The target was tRNA pseudouridine synthase C from Gammaproteobacteria, an enzyme that converts uridine to pseudouridine in tRNA. The sequence used may represent only part of the protein, and the binder was a nanobody.

Target sequence: MLEILYQDPWLVAVNKPAGWLVHRSWLDRDEKVVVMQTVRDQIGQHVFTAHRLDRPTSGVLLMGLSSEAGRRLAQQFRAAPHP

Starting nanobody: EVQLQASGGGLVQAGGSLRLSCAASGRTSNTFLSAWFRQAPGKEREFVTAILPSTGVASYTDSVKGRFTISRDNAKNTVYLEMNSLKPEDTAVYYCATLVRLPGGNPSEFGYTLYWGQGTQVTVSS

A model of the two together, with the target as the first chain:
Amino acid sequence: MLEILYQDPWLVAVNKPAGWLVHRSWLDRDEKVVVMQTVRDQIGQHVFTAHRLDRPTSGVLLMGLSSEAGRRLAQQFRAAPHP
Amino acid sequence: EVQLQASGGGLVQAGGSLRLSCAASGRTSNTFLSAWFRQAPGKEREFVTAILPSTGVASYTDSVKGRFTISRDNAKNTVYLEMNSLKPEDTAVYYCATLVRLPGGNPSEFGYTLYWGQGTQVTVSS
Repeated sequence: MLEILYQDPWLVAVNKPAGWLVHRSWLDRDEKVVVMQTVRDQIGQHVFTAHRLDRPTSGVLLMGLSSEAGRRLAQQFRAAPHP
Repeated sequence: EVQLQASGGGLVQAGGSLRLSCAASGRTSNTFLSAWFRQAPGKEREFVTAILPSTGVASYTDSVKGRFTISRDNAKNTVYLEMNSLKPEDTAVYYCATLVRLPGGNPSEFGYTLYWGQGTQVTVSS
């Protein structure tokens, strides 16, 4: 269903459609078009957040294929250059 | 050991255009993803756009969609951000970032490193 742009043992990249949630929260529990759940079902394994795109944003979304990969990616995206 | 140099910022009137460049040097052969972030005064750094060079697929934050275009010149190892219809709200320091897969690493090991440039100032006057 989602276009898989790249996959290796550590990460998957998908082309996120506009209007899809990346991650379901308690407030969004009734939403049916959730990227992380859809990718998990397509590739048969759990995926983990590395960064977020807003719901209306389309395009490249990276996800980790383990909690460690997701954490390492997210940590690097949060690292800021200091002015 | 990748170095990123962002340039092309400046002062521009609302409605104007700028083209930012992010030149990469060092071990650039396995660039996996290139991105631009920005940080306005007193605000946290925010995502603007990213591109996968292998496919050309890009993503944009909603506030810039239709106005900004990311592209890459693979021969020059340079990423561009074309910024059109600029608004005062676009005023920020723009940072480029590049996610590189280590070329000599074991394929079964996590080998992605994100590198950041120093930033280039964009100021949009009303």

Residues are numbered sequentially along each chain, without an antibody numbering scheme. The site on the target comprised a largely hydrophobic strand surface (Leu5, Tyr6, Leu11, Val60, Leu62), a helical stretch from Ala69 to Ala79, and loops bearing Asp8, Trp10, Leu53, Pro56 and Pro81. The nanobody approached it with all three CDRs and part of its framework. All complexes were modeled, and every binding outcome was a prediction drawn from those models rather than a measurement.

The first candidate, L99F/Y112F, was predicted to be a weaker binder than the starting design. In the binder's CDR3, Leu99 had only grazed target Leu62 and Leu73, while Tyr112 had hydrogen-bonded to target Tyr6 and Asp8. Phenylalanine lacks the hydroxyl for such bonds and adds bulk at 99. No reliable pose emerged, so neither swap could be singled out.

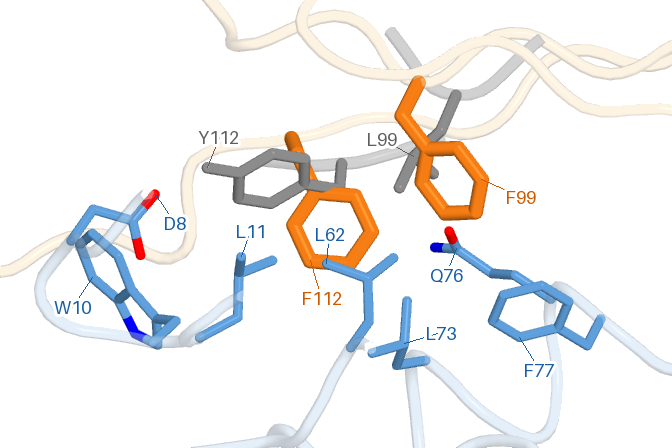
L99F/Y112F near target Asp8, Leu11, Leu62 and Leu73, with old side chains in gray, new ones in orange and target residues in blue. These views use one predicted model apiece and draw its polar contacts as dashes; a bond that most other predictions lack is treated as absent in the text.

F32L/L33Y, in CDR1, tightened the predicted hold on the target. Binder Leu32 kept the contacts of phenylalanine with target Tyr6 and Leu11 but gave up Leu62. At binder position 33, leucine had rested on target Leu62 alone, whereas tyrosine also reached Val60 and Phe77. The pair plausibly moved aromatic bulk to where it covered more hydrophobic surface, and this candidate became the current lead.

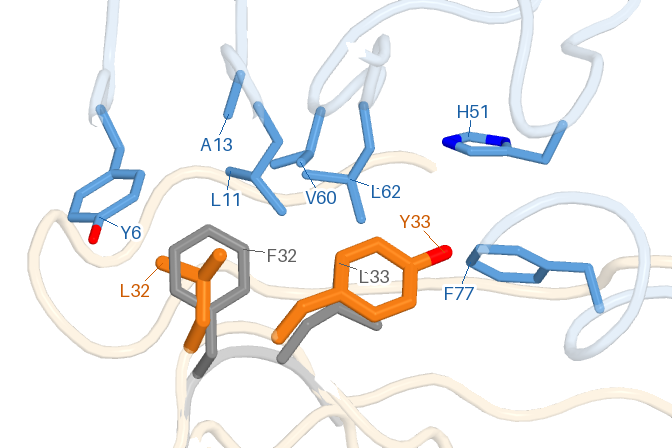
F32L/L33Y with target Tyr6, Leu11, Val60, Leu62 and Phe77.

Y33F/L52F/P107G/Y112K left the nanobody a weaker predicted binder than the current lead. Binder Phe33 lost target Val60 and Phe77, while binder Phe52 added target Tyr6, and position 107 remained marginal. Binder Lys112 formed a salt bridge with target Asp8 but no longer bonded to Tyr6. The pose shifted and framework Phe37 left target Phe77, so the new charge pair apparently did not offset the combined losses.

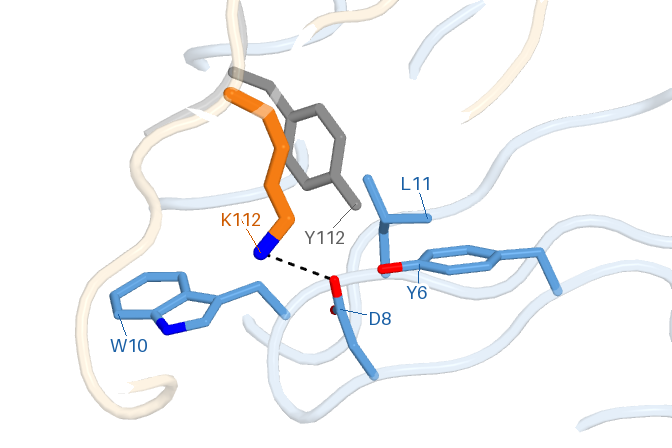
Y112K with target Tyr6, Asp8, Trp10 and Leu11.

As a variant of the current lead, L99W was predicted to bind far more weakly. Binder Leu99 had lain against target Leu73, and tryptophan additionally met Leu62, Gln76 and Phe77. However, framework Arg45 and Trp116 lost their hydrogen bonds to the backbone of target Phe77 and Gln76, respectively. The large ring may have wedged the binder away from the helix despite making more contacts itself.

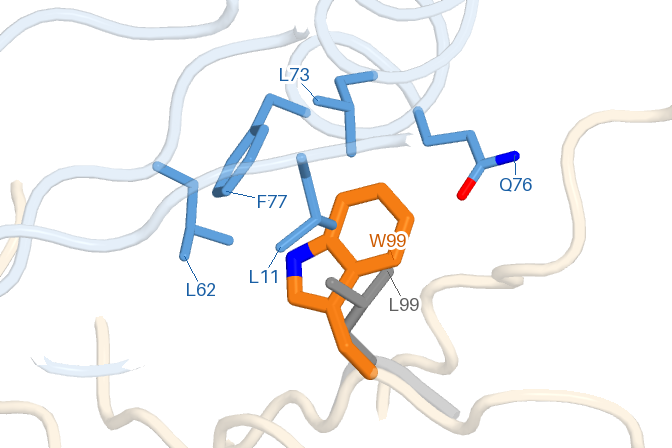
L99W with target Leu62, Leu73, Gln76 and Phe77.

Y33M/L99I/Y112F/L114I greatly loosened the modeled hold relative to the current lead, and no dependable pose was obtained. The swaps removed the binder's ring at 33 and hydroxyl at 112. They also introduced β-branching at 99 and 114, where leucines had touched the target helix. Any of these could have contributed.

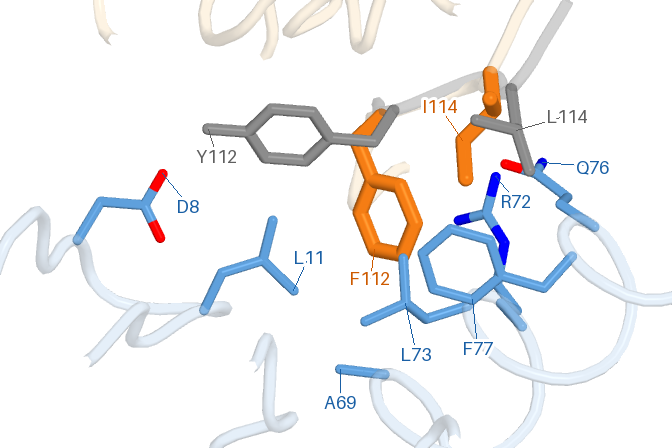
Y112F/L114I with target Asp8, Leu11, Gln76 and Phe77.

Y33K alone made the nanobody a much weaker predicted binder, again without a settled pose. Binder Tyr33 had sat among target Val60, Leu62 and Phe77. Lysine would have replaced its ring with a flexible chain and brought a charge into nonpolar surroundings, a likely reason for the loss.

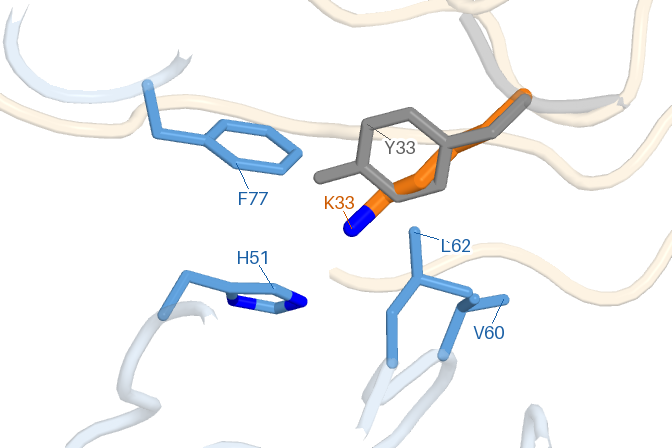
Y33K with target His51, Val60, Leu62 and Phe77.

The candidate V57H/F110L was predicted to be about as effective as the current lead. Binder His57 retained target Leu5 but lost Val60. Binder Leu110 kept target Trp10, Arg72 and Leu73 but no longer reached Ala69. An aromatic ring at 110 thus appeared dispensable in this combination, and the lead was unchanged.

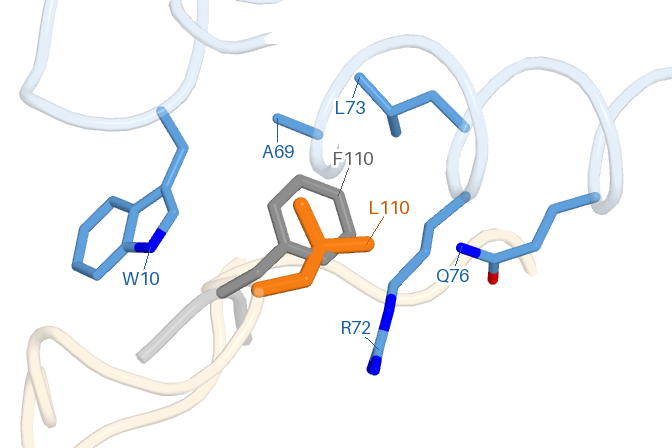
F110L with target Trp10, Ala69, Arg72 and Leu73.

L32H/T113V left the predicted hold far looser than that of the current lead. Binder Leu32 had nestled against target Tyr6 and Leu11, whereas binder Thr113 had merely brushed target Gln76. A polar imidazole on the hydrophobic strand was a plausible cause, but the swaps were not separated and the model gave no trustworthy pose.

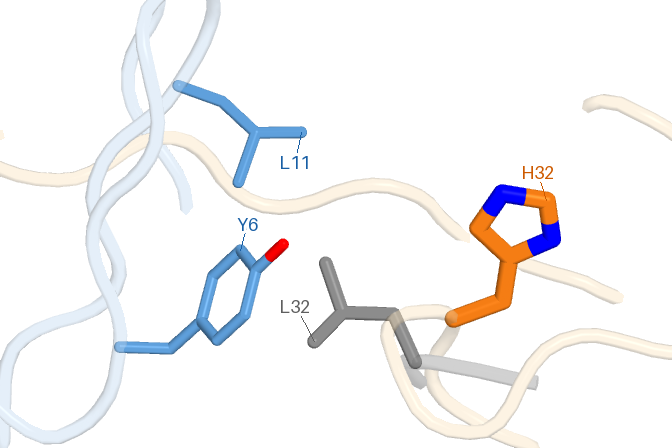
L32H, laid onto the earlier design's pose, with target Tyr6 and Leu11.

L114P yielded a weaker predicted binder. Binder Leu114 had contacted target Gln76 and Phe77 and hydrogen-bonded to Gln76 through its backbone. Proline, which has no amide hydrogen, lost that bond and the Phe77 contact. The backbone bond from binder Tyr112 to target Gln76 also disappeared, and a new one from binder Thr98 seemingly did not compensate.

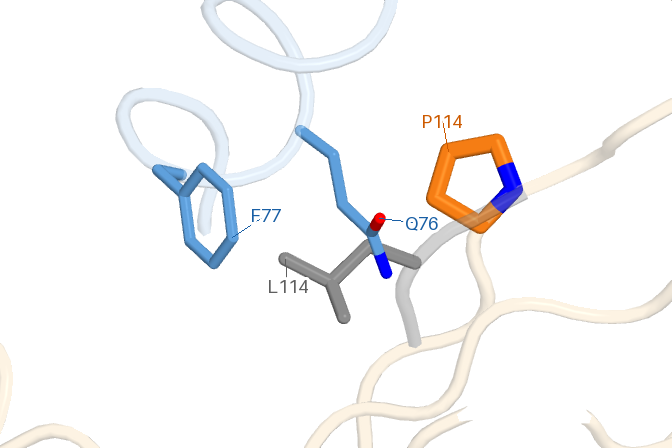
L114P with target Gln76 and Phe77.

Compared with the current lead, Y112W was predicted to be a stronger binder. Like tyrosine, binder Trp112 hydrogen-bonded to target Asp8, lay on Leu11 and kept its backbone bond to Gln76. It exchanged the hydrogen bond to target Tyr6 for packing against that residue. The indole probably suited this mixed site by offering a broader nonpolar face while retaining a donor. The swap was carried forward.

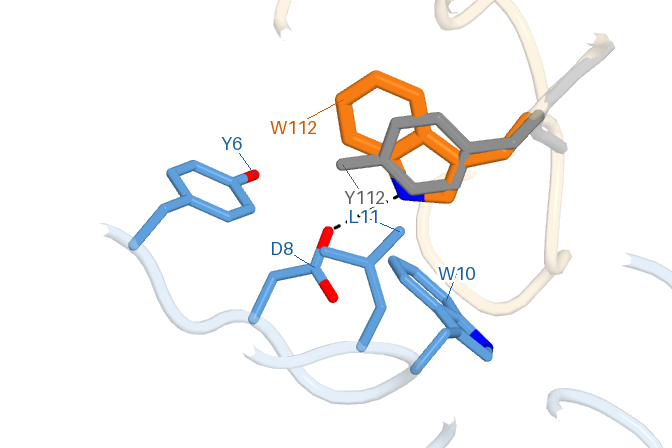
Y112W with target Tyr6, Asp8, Trp10 and Leu11.

L32M/F110I loosened the predicted hold relative to this new lead. Binder Met32 kept target Tyr6 but lost Leu11, and binder Ile110 lost target Leu73. Binder Trp112 also gave up its backbone bond to target Gln76. That loss may have mattered more, since the two side-chain contacts alone did not clearly explain the result.

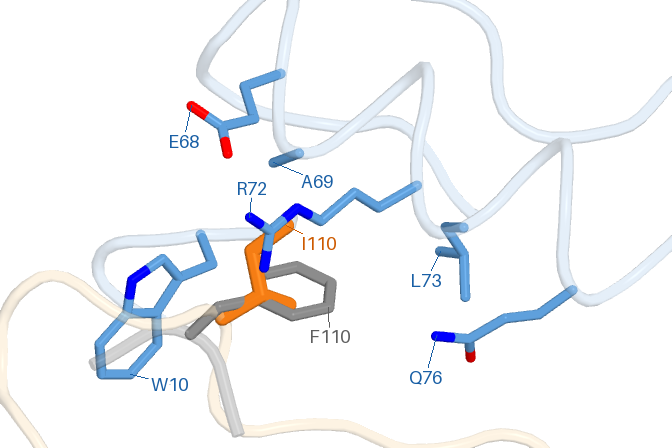
F110I with target Trp10, Ala69, Arg72 and Leu73.

T113S left the nanobody an about equally good binder in the model. Threonine and serine at this binder position both just skimmed target Gln76, so the deleted methyl group presumably contributed little. The current lead was retained.

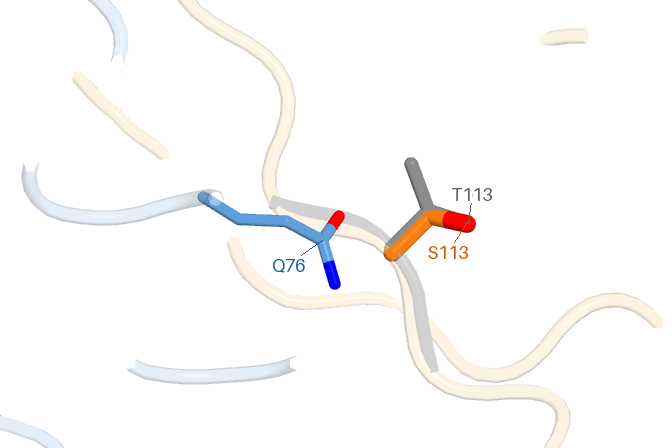
T113S with target Gln76.

The candidate A50S/G105R/F110Y/G111P was predicted to bind more strongly than the current lead. Binder Pro111 packed against target Trp10, where glycine had made no lasting contact, and may also have stiffened CDR3. Binder Tyr110 kept target Trp10, Ala69 and Arg72 but lost Leu73. Binder Ser50 came only lightly against target Val60, and position 105 still had no stable partner. Elsewhere, binder Leu52, Thr55 and Asp62 regained contacts, while Leu32 lost target Leu11. The gain could not be assigned to one swap, and all four entered the lead.

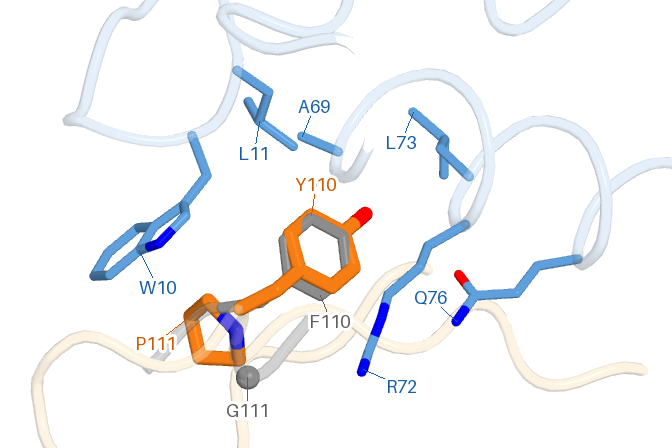
F110Y/G111P with target Trp10, Ala69, Arg72 and Leu73.

Y33T left the computed hold much looser. Whereas binder Tyr33 had spanned target Val60, Leu62 and Phe77, threonine scarcely reached the first two and missed Phe77. Binder Leu52 and Thr55 also lost target Ala13 and Leu5, respectively. The short side chain probably left a hydrophobic hollow unfilled.

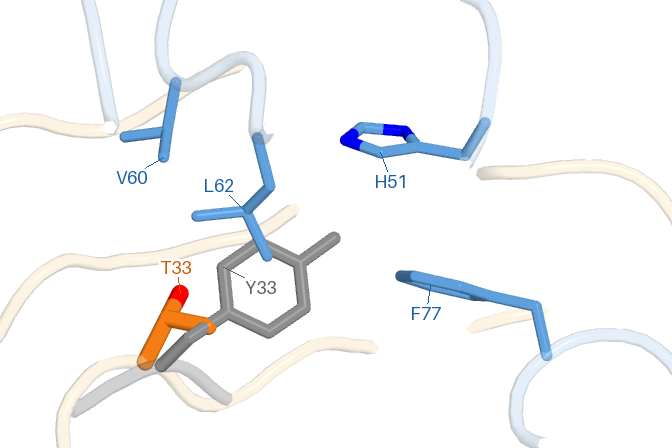
Y33T with target His51, Val60, Leu62 and Phe77.

A58I gave a binder predicted to be about as good as the current lead. In CDR2, isoleucine stayed as loosely associated with target Ser58, Gly59 and Val60 as alanine had been. Its extra bulk apparently found nothing to fill, and the swap was not kept.

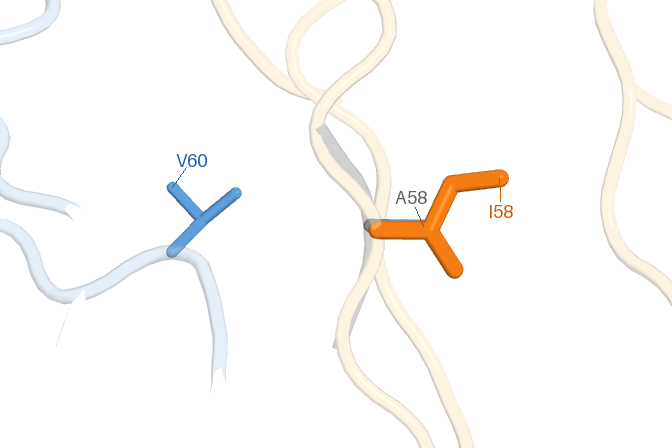
A58I with target Val60.

T55M was likewise predicted to be about as effective as the current lead. Threonine and methionine at this CDR2 position both rested on target Leu5, and the longer chain gained no partner, while binder Leu52 lost target Ala13. The swap was not adopted.

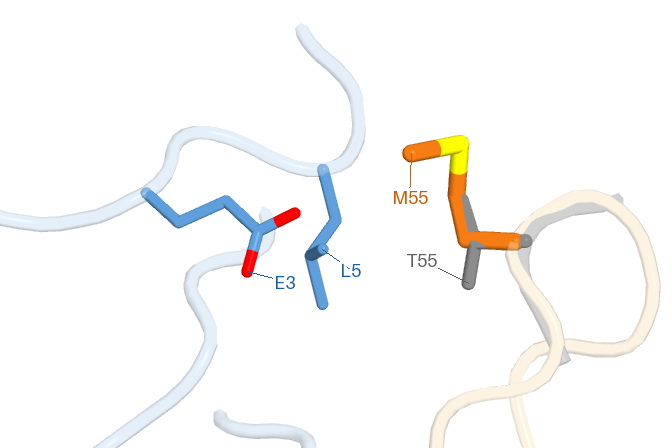
T55M with target Glu3 and Leu5.

The best design overall therefore carried F32L/L33Y/A50S/G105R/F110Y/G111P/Y112W. It was predicted to bind far better than the starting nanobody, and its interface was modeled with confidence.

Final nanobody: EVQLQASGGGLVQAGGSLRLSCAASGRTSNTLYSAWFRQAPGKEREFVTSILPSTGVASYTDSVKGRFTISRDNAKNTVYLEMNSLKPEDTAVYYCATLVRLPGRNPSEYPWTLYWGQGTQVTVSS

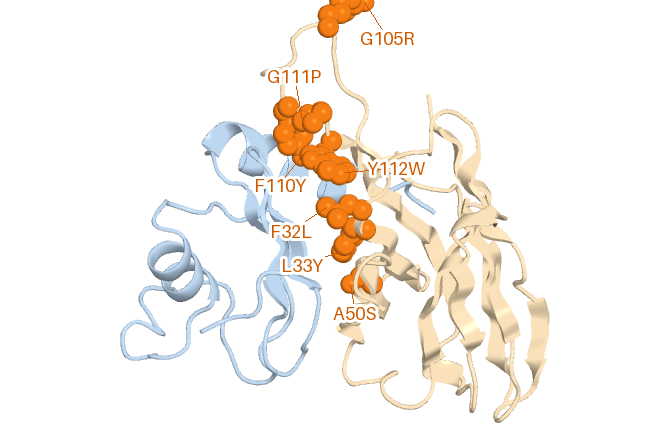
The whole final complex, with the target in pale blue, the binder in pale orange and side chains that differ from the start as orange spheres.

For this target, the predictions favored a large aromatic residue at binder position 33, with tyrosine bridging target Val60, Leu62 and Phe77. At binder position 112 they favored a ring bearing a hydrogen-bond donor, best supplied by tryptophan, to cover target Tyr6 and Leu11 while bonding to Asp8. Leucine served at binder positions 32, 99 and 114, the last also bonding through its backbone to target Gln76. Tyr110 and Pro111 of the binder covered target Trp10, although their benefit was seen only alongside other swaps. Binder Leu52 and Val57 covered target Leu5 and Val60, and framework Phe37, Arg45 and Trp116 held the end of the target helix.

The predictions disfavored lysine or threonine at binder position 33, tryptophan at 99 and proline at 114. Histidine or methionine at 32, and phenylalanine or lysine at 112, appeared only in poorer combinations and remained suspect. The swaps tried at binder positions 55, 58 and 113 made little difference. Added bulk was not favored when it came at the expense of backbone hydrogen bonds around target Gln76 and Phe77.